Biochemist: The target is a bacterial ADP-ribose diphosphatase: MAKLKKPEILATNTVAQSKLFTIESLDLRFSNGEERTYERMKPSGRHAVLIVPVTKQGDLLMVREYAAGTDRYELGFPKGLIDPGESAEQAAQRELKEEIGFGANSMVALKEVVLAPSYFSSGMTLFIAQELYPETLQGDEPEPLQLVRWPLLQADDLLTHLDFSEARSITALMLAQRYLAQVAK

The starting binder is a nanobody: QWQLVESGGGLVQAGGSLRLSCTASGFTVSTASLGWYRQTAGNEREWVALIFESGSTKYADSVKGRFTISRDNAKNTVYLQMNSLKPEDTAVYYCTAIPDRGLDPDDRLYWGQGTPVTVSS

Predicted structure:
Amino acid sequence: MAKLKKPEILATNTVAQSKLFTIESLDLRFSNGEERTYERMKPSGRHAVLIVPVTKQGDLLMVREYAAGTDRYELGFPKGLIDPGESAEQAAQRELKEEIGFGANSMVALKEVVLAPSYFSSGMTLFIAQELYPETLQGDEPEPLQLVRWPLLQADDLLTHLDFSEARSITALMLAQRYLAQVAK
Amino acid sequence: QWQLVESGGGLVQAGGSLRLSCTASGFTVSTASLGWYRQTAGNEREWVALIFESGSTKYADSVKGRFTISRDNAKNTVYLQMNSLKPEDTAVYYCTAIPDRGLDPDDRLYWGQGTPVTVSS
């Protein structure tokens, strides 16, 4: 099988910049000689974590958080960026304690995912957390997060819920369900 | 109706040992996760030793190697063996059952009354 060869980047230019976002254009030459200009968000190198917390009784611990992109409160799972010097697992523990006031004795990586690979390289590691224990860290949230408990046995209702629309959260729920089914046999 | 009763605290010299006991009534410890927390004046309670339903245990770094948590399901009791005590271990020690519903308004984190431990230098 022939291996794919990435196009050559002939030039990179900044086409827009704000405090938070930089949009680049890439002038590309593909291995067949075709040339194209693509645009992307400048890679930040910072990855995120998302945690599916599951209680002993089989409840998901979820949050409602304002999302500027959709201009509404999204129903989802605890998540955040990995701080410099943290492992993904350490960040997952910290975010869990900050957002829902629990640590976890079991924190298992399910998958690393990307948000929108065509133009945004943001990566996220999805975790399932079990054997929860009370431990709170002070978070940076502008308002208290609304905590939501959702029975895992009612996960099909969650998958159709209008407030639960973020693709990485839906993926995390499905992977967590698969993980739990494999452990139960 | 759920009750946790701590005992075994007291005054001890540095380097000494104490064994704390926590007896539950109204629920079964064999199906719960339980922990010992401590509180010094002006601070929040912090966990020092946890035992989970699986039998796994977890210790705070400050007590690792010196404290041992154990469970006797027949007596519905959780123990904390504290060895090589230091003055910084001085606190009120609380036993708790870690709630299995977390966010339910009807679930409360159960705490005992606490048992004071004073370690003199």
């Amino acid at each position: 099988m022939a291996k794919l060869k990435k196009p050559e980047i002939l030039a990179t230019n900044t086409v827009a910049q704000s405090k938070l976002f930089t949009i680049e254009s890439l002038d590309l030459r593909f291995s067949n000689g075709e040339e194209r200009t693509y645009e992307r968000m400048k890679p930040s190198g910072r990855h995120a974590v998302l945690i599916v917390p599951v209680t002993k009784q089989g409840d998901l611990l979820m949050v409602r958080e304002y999302a500027a992109g959709t201009d509404r409160y999204e129903l989802g799972f605890p998540k955040g960026l990995i701080d410099p010097g943290e492992s993904a697992e350490q960040a997952a523990q910290r975010e869990l304690k900050e957002e829902i006031g629990f640590g976890a004795n079991s924190m298992v990586a399910l998958k690393e995912v990307v948000l929108a690979p065509s133009y945004f390289s943001s990566g996220m590691t999805l975790f399932i957390a079990q054997e929860l224990y009370p431990e709170t860290l002070q978070g940076d949230e502008p308002e208290p997060l609304q905590l939501v408990r959702w029975p895992l046995l009612q996960a099909d209702d969650l998958l159709t819920h209008l407030d639960f629309s973020e693709a990485r959260s839906i993926t995390a729920l499905m992977l967590a369900q698969r993980y739990l089914a494999q452990v139960a046999k | 109706q759920w009750q946790l009763v701590e005992s075994g605290g007291g005054l001890v010299q540095a380097g000494g040992s104490l064994r704390l006991s926590c007896t539950a009534s109204g629920f079964t410890v064999s199906t719960a996760s339980l922990g010992w927390y401590r509180q010094t004046a002006g601070n929040e309670r912090e966990w020092v030793a946890l035992i989970f339903e699986s039998g796994s245990t977890k210790y705070a770094d400050s007590v690792k190697g010196r404290f041992t948590i154990s469970r006797d399901n027949a007596k519905n009791t959780v123990y904390l063996q504290m060895n090589s005590l230091k003055p910084e271990d001085t606190a009120v020690y609380y036993c708790t059952a870690i709630p299995d519903r977390g966010l339910d308004p009807d679930d409360r984190l159960y705490w005992g009354q606490g048992t004071p431990v004073t370690v003199s230098s």

Which site are we looking at?

Structural biologist: On the target, it spans strand residues T55, D59, L61, F102, N105, L132, Y133, P134 and R149, and loop residues K56, Q57, E131 and E135. Numbering is sequential along each chain, with no antibody scheme. All structures and binding outcomes here are computed, and none is measured.

Biochemist: Our reference is the best design so far, initially the starting one. Weaker or stronger: the binder with K58H?

Structural biologist: Weaker, by prediction. Neither lysine nor histidine at this CDR2 position yields a reliable pose, so contacts cannot explain the difference.

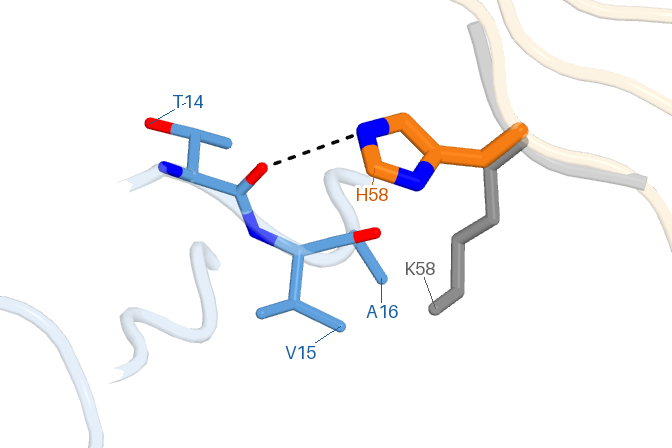
K58H near target T14, V15 and A16, with the old binder laid onto the new pose, the old side chain gray, the new orange and target residues blue. Here and below, any dashes link polar atoms that lie close in one sampled model; the description keeps to bonds found in a majority of the models.

Biochemist: If the binder carried S33D, would binding get stronger?

Structural biologist: Yes, it is predicted to, and this design becomes the reference. The binder now has a defined pose, with D33 in CDR1 against target K56. A carboxylate plausibly suits that positive neighbor better than a hydroxyl does.

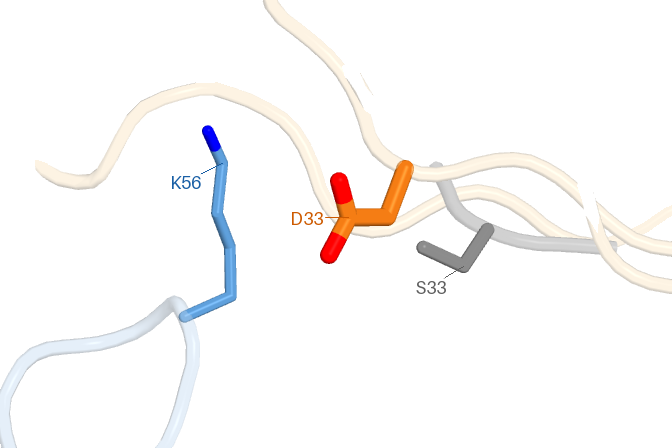
S33D beside target K56.

Biochemist: True or false: compared with the reference, F52N changes binding very little.

Structural biologist: False; predicted binding deteriorates sharply. F52 in CDR2 rests against target N105 and E131, whereas the asparagine design has no dependable placement. A small amide probably cannot replace the ring's broad packing surface.

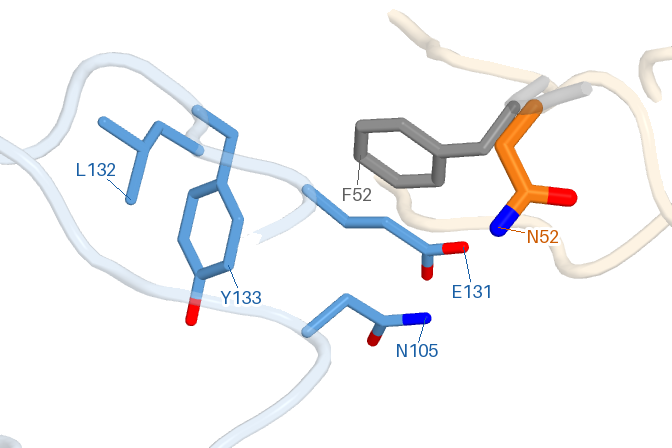
F52N laid onto the earlier pose, with target N105, E131, L132 and Y133.

Biochemist: Is D100Q bad news for binding?

Structural biologist: Neither good nor bad, as modelled, so D100 stays. Both side chains at this CDR3 position only graze target K56, which may explain the indifference in this pose. Binder D107 loses contact with target Q57 at no evident cost.

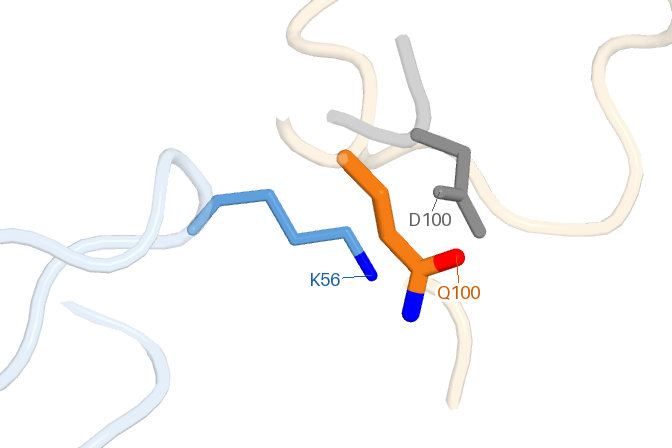
D100Q near target K56.

Biochemist: Is the F52T design a tighter or a looser binder than the reference?

Structural biologist: Much looser, in the prediction. Without the ring against target N105 and E131, the pose again becomes uncertain. Threonine's short, branched side chain seems as inadequate a substitute as asparagine.

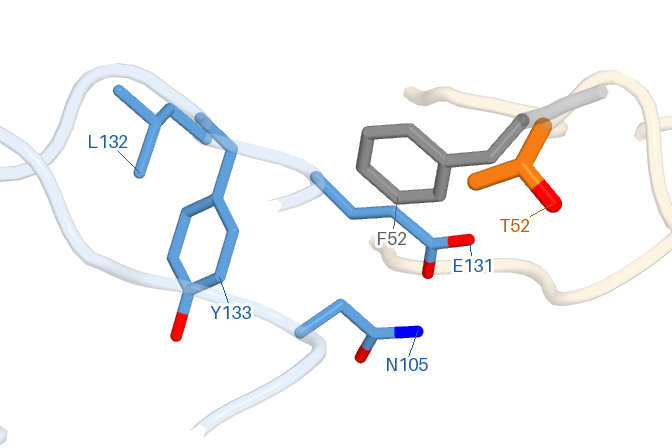
F52T superimposed on the earlier pose, with target N105, E131, L132 and Y133.

Biochemist: Weaker or stronger with R101A?

Structural biologist: Stronger, as computed, and the mutation is kept. R101 in CDR3 forms a salt bridge with target D59 and hydrogen bonds to the backbone of target Q57 and G58. With alanine the pose shifts: A101 lies against target L61 and F102, and its backbone hydrogen-bonds to target R149.

Binder I98 moves from target K56 and Q57 to Y133, binder D107 leaves target Q57, and binder P99 and L103 meet target P134 and R149, respectively. The long arginine, despite its attractive contacts, may hold the loop away from a better fit.

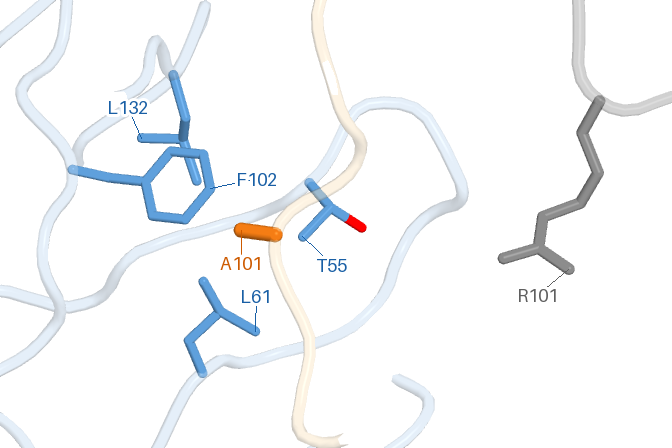
R101A with the old binder laid onto the new pose, near target T55, L61, F102 and L132.

Biochemist: Would adding A32E strengthen binding?

Structural biologist: Yes, predicted binding improves, making this the reference. A32 in CDR1 has no consistent target contact, and glutamate only brushes target K56, while binder D33 loses a salt bridge to that lysine. Extra negative charge nearby may help, but the contacts do not really explain the gain.

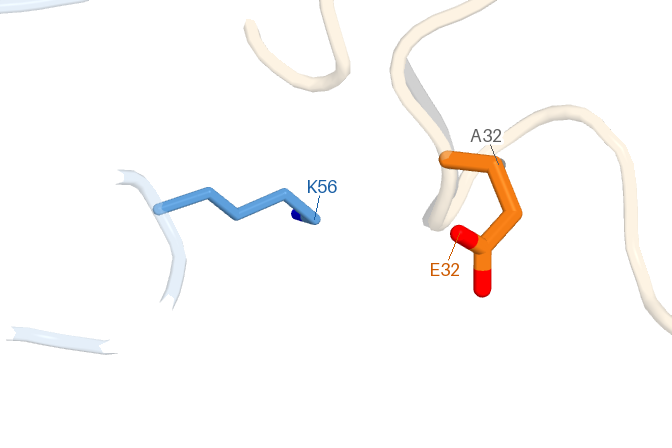
A32E near target K56.

Biochemist: True or false: F52L makes little difference.

Structural biologist: False; modelled binding falls steeply. In this reference F52 touches target N105, E131 and Y133, and with leucine no clear pose emerges. Hydrophobicity alone appears insufficient, which points to the size or flat shape of the ring.

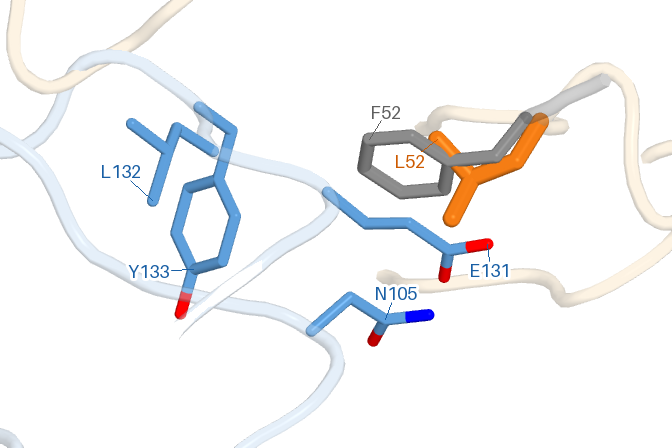
F52L laid onto the earlier pose, with target N105, E131, L132 and Y133.

Biochemist: Is A101G bad news for the binder?

Structural biologist: No, it's good news for predicted binding, and glycine is carried forward. The methyl contact with target F102 goes, but the backbone hydrogen bond to target R149 remains. Binder D100 trades its contact with target Q57 for packing on target L132 and a hydrogen bond to the backbone of target K56. The backbone of binder L103 also bonds to target D59. Glycine's flexibility may let its neighbors settle into these positions.

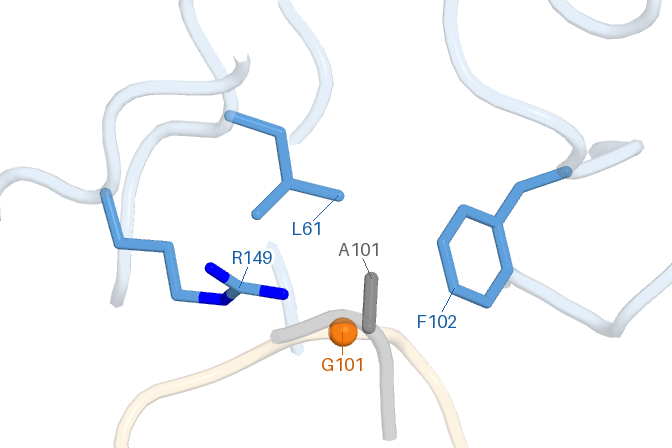
A101G with target L61, F102 and R149.

Biochemist: Relative to that reference, is L50V tighter or looser?

Structural biologist: Far looser, by prediction. L50 in CDR2 presses against target Y133, which valine, one carbon shorter, hardly reaches. The pose shifts, and target Y133 loses both its hydrogen bond from binder K58 and its contact with binder I98.

Binder W47 now packs against target P134 but loses its hydrogen bond to that backbone, and binder D61 approaches the like-charged target E135. A new contact between binder F52 and target L132 apparently cannot compensate.

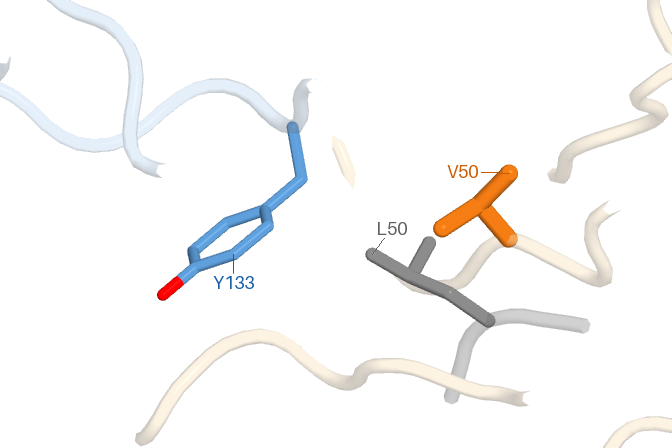
L50V beside target Y133.

Biochemist: Weaker or stronger: the binder with D100F?

Structural biologist: Weaker, as modelled. D100 sits against target T55 and L132 and hydrogen-bonds to the backbone of target K56. Phenylalanine touches target T55 and F102, but its ring cannot make that bond. The backbone bonds from binder G101 and L103 also disappear, as does the contact of binder I98 with target Y133, suggesting that the bulk disturbs the loop.

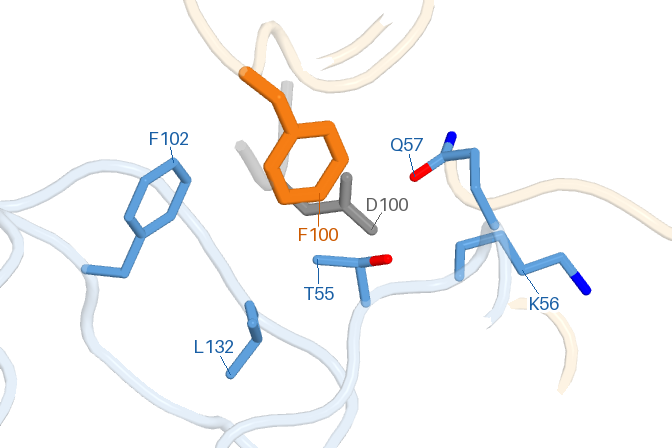
D100F among target T55, K56, Q57, F102 and L132.

Biochemist: If the current reference carried F52N, would it bind more strongly?

Structural biologist: No, it is expected to weaken greatly. Removing the ring from target N105, E131 and Y133 again leaves no trustworthy pose. The intervening CDR1 and CDR3 mutations do not seem to make it dispensable.

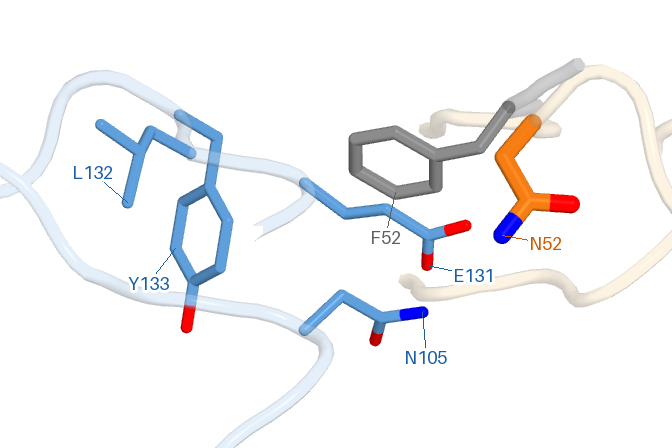
F52N overlaid on the earlier design's pose, with target N105, E131, L132 and Y133.

Biochemist: True or false: K58L hardly changes binding.

Structural biologist: False; computed binding deteriorates badly. Binder K58 both packs against target Y133 and hydrogen-bonds to it, while leucine keeps only the packing. Binder D100 moves from target T55 and L132 to target Q57 and a salt bridge with target R149. Binder E53 gains contact with target K56, but binder L103 loses its backbone bond to target D59.

Lysine's reach and polar tip may together hold the interface in register. That would fit the earlier histidine result, though neither pose was reliable there.

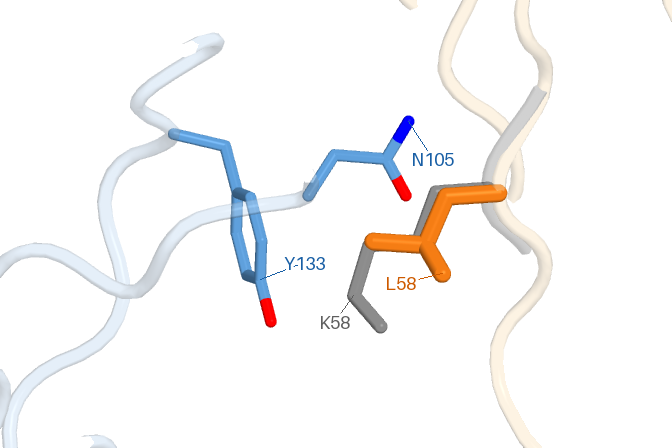
K58L with target N105 and Y133.

Biochemist: Is D100S bad news?

Structural biologist: Yes, very bad news for predicted affinity. Serine still touches target T55 and bonds to target Q57, but gives up target L132 and the backbone of target K56. Binder L103 again loses its bond to target D59. Being small and polar seems insufficient; aspartate's particular geometry probably matters in this pose. The tolerated glutamine belongs to the earlier pose, where this position is scarcely engaged.

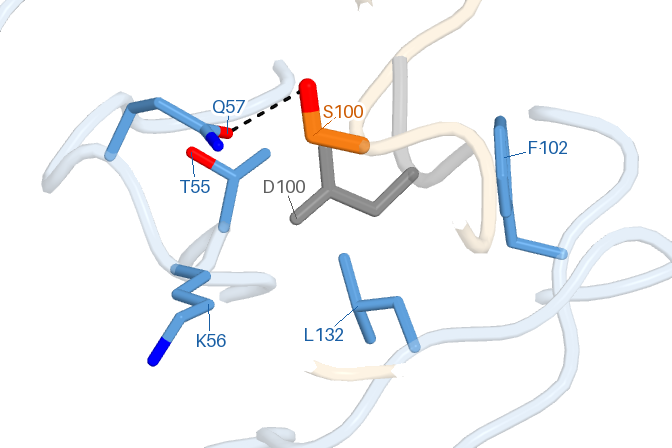
D100S among target T55, K56, Q57, F102 and L132.

Biochemist: Is the E32Y design tighter or looser than the reference?

Structural biologist: Much looser, the prediction says. Although E32 only skims target K56, tyrosine leaves the binder without a settled pose. Lost charge or added bulk could contribute, but such a faint contact does not explain so large an effect.

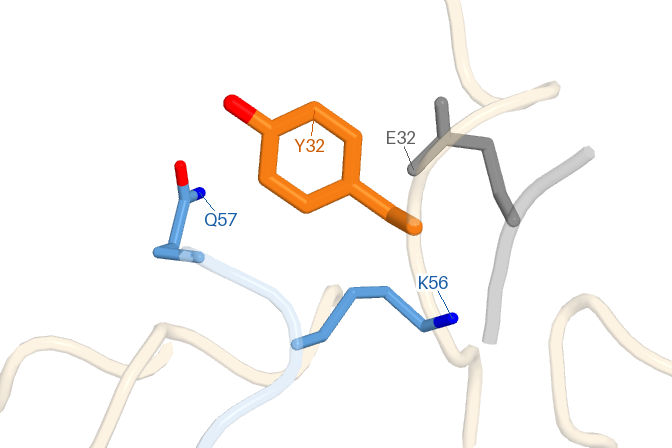
E32Y near target K56 and Q57.

Biochemist: Weaker or stronger with L103S?

Structural biologist: Stronger in the model, so this becomes the reference. L103 in CDR3 leans on target D59, R149 and P151. Serine gives up that packing, keeps the backbone hydrogen bond to target D59 and adds one from its hydroxyl. A polar partner likely suits that carboxylate better than a hydrocarbon does.

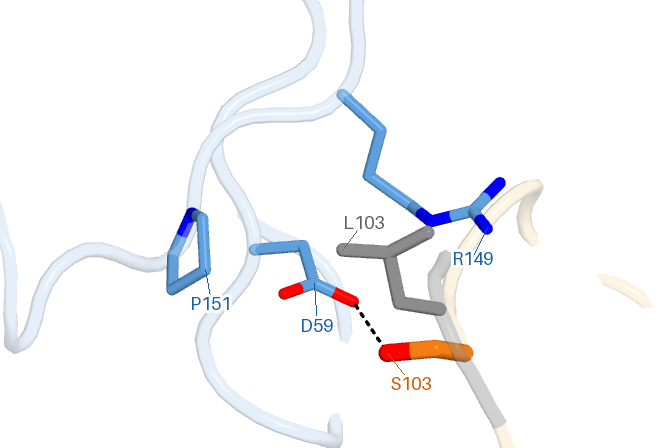
L103S with target D59, R149 and P151.

Biochemist: If the binder carried S103R, would binding get stronger?

Structural biologist: No, predicted binding stays about the same, and serine remains. Arginine keeps the backbone bond to target D59, packs against it and replaces the hydroxyl's bond with a salt bridge. It also bonds to the backbone of target Q57. The cost of ordering and desolvating a long, charged side chain may cancel those gains.

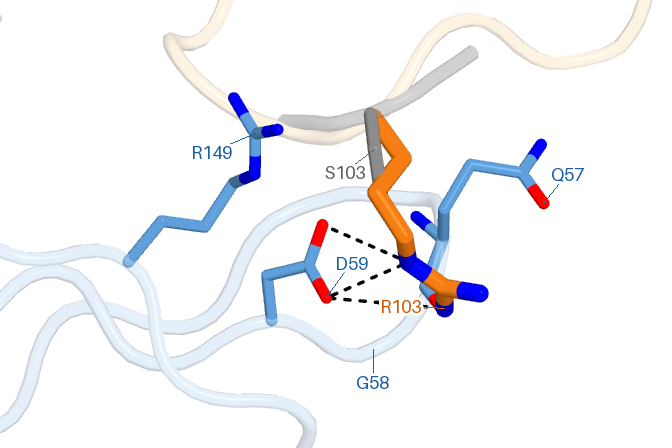
S103R with target Q57, G58, D59 and R149.

Biochemist: True or false: D100P changes binding very little.

Structural biologist: False; it is predicted to be far weaker. Proline makes no lasting target contact in place of aspartate's with target T55, K56 and L132. Binder I98, P99 and G101 lose their hold on target Y133, P134 and R149, respectively, although binder F52 gains target L132. A second proline straight after binder P99 probably restricts the loop to an unsuitable shape.

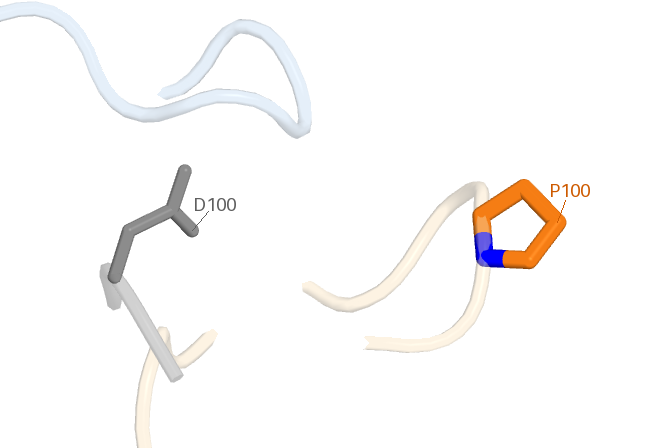
D100P with the old binder laid onto the new pose and no target residue close enough to draw.

Biochemist: Which design comes out best overall?

Structural biologist: The one carrying A32E, S33D, R101G and L103S, with the glycine reached by way of alanine. It is predicted to bind far better than the start, and its interface is modelled with confidence.

Its sequence is: QWQLVESGGGLVQAGGSLRLSCTASGFTVSTEDLGWYRQTAGNEREWVALIFESGSTKYADSVKGRFTISRDNAKNTVYLQMNSLKPEDTAVYYCTAIPDGGSDPDDRLYWGQGTPVTVSS

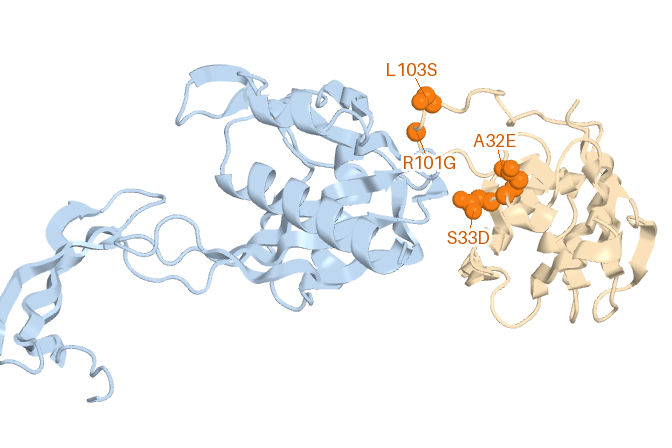
The whole final complex, with the target pale blue, the binder pale orange and side chains that differ from the start as orange spheres.

Biochemist: What does this target want from a binder?

Structural biologist: The predictions favor surrounding target Y133 with binder W47, L50, K58 and I98, while W47 and binder P99 engage target P134. Binder position 50 does better with leucine's reach, and 58 with lysine's hydrogen bond. Nearby, they favor phenylalanine at binder 52 against target N105 and E131, with binder S54 bonding to that glutamate.

Around target K56, they favor acidic binder residues: E32 at the margin, D33 in contact, E53 in a salt bridge and D100 at its backbone. In CDR3, they prefer glycine at 101, its backbone bonded to target R149, and a hydrogen-bond donor at 103 for target D59, where serine does as well as arginine.

On the binder, they argue against asparagine, threonine or leucine at 52, valine at 50, histidine or leucine at 58, tyrosine at 32 and arginine at 101. Once D100 is seated against the target, they also disfavor replacing it with phenylalanine, serine or proline.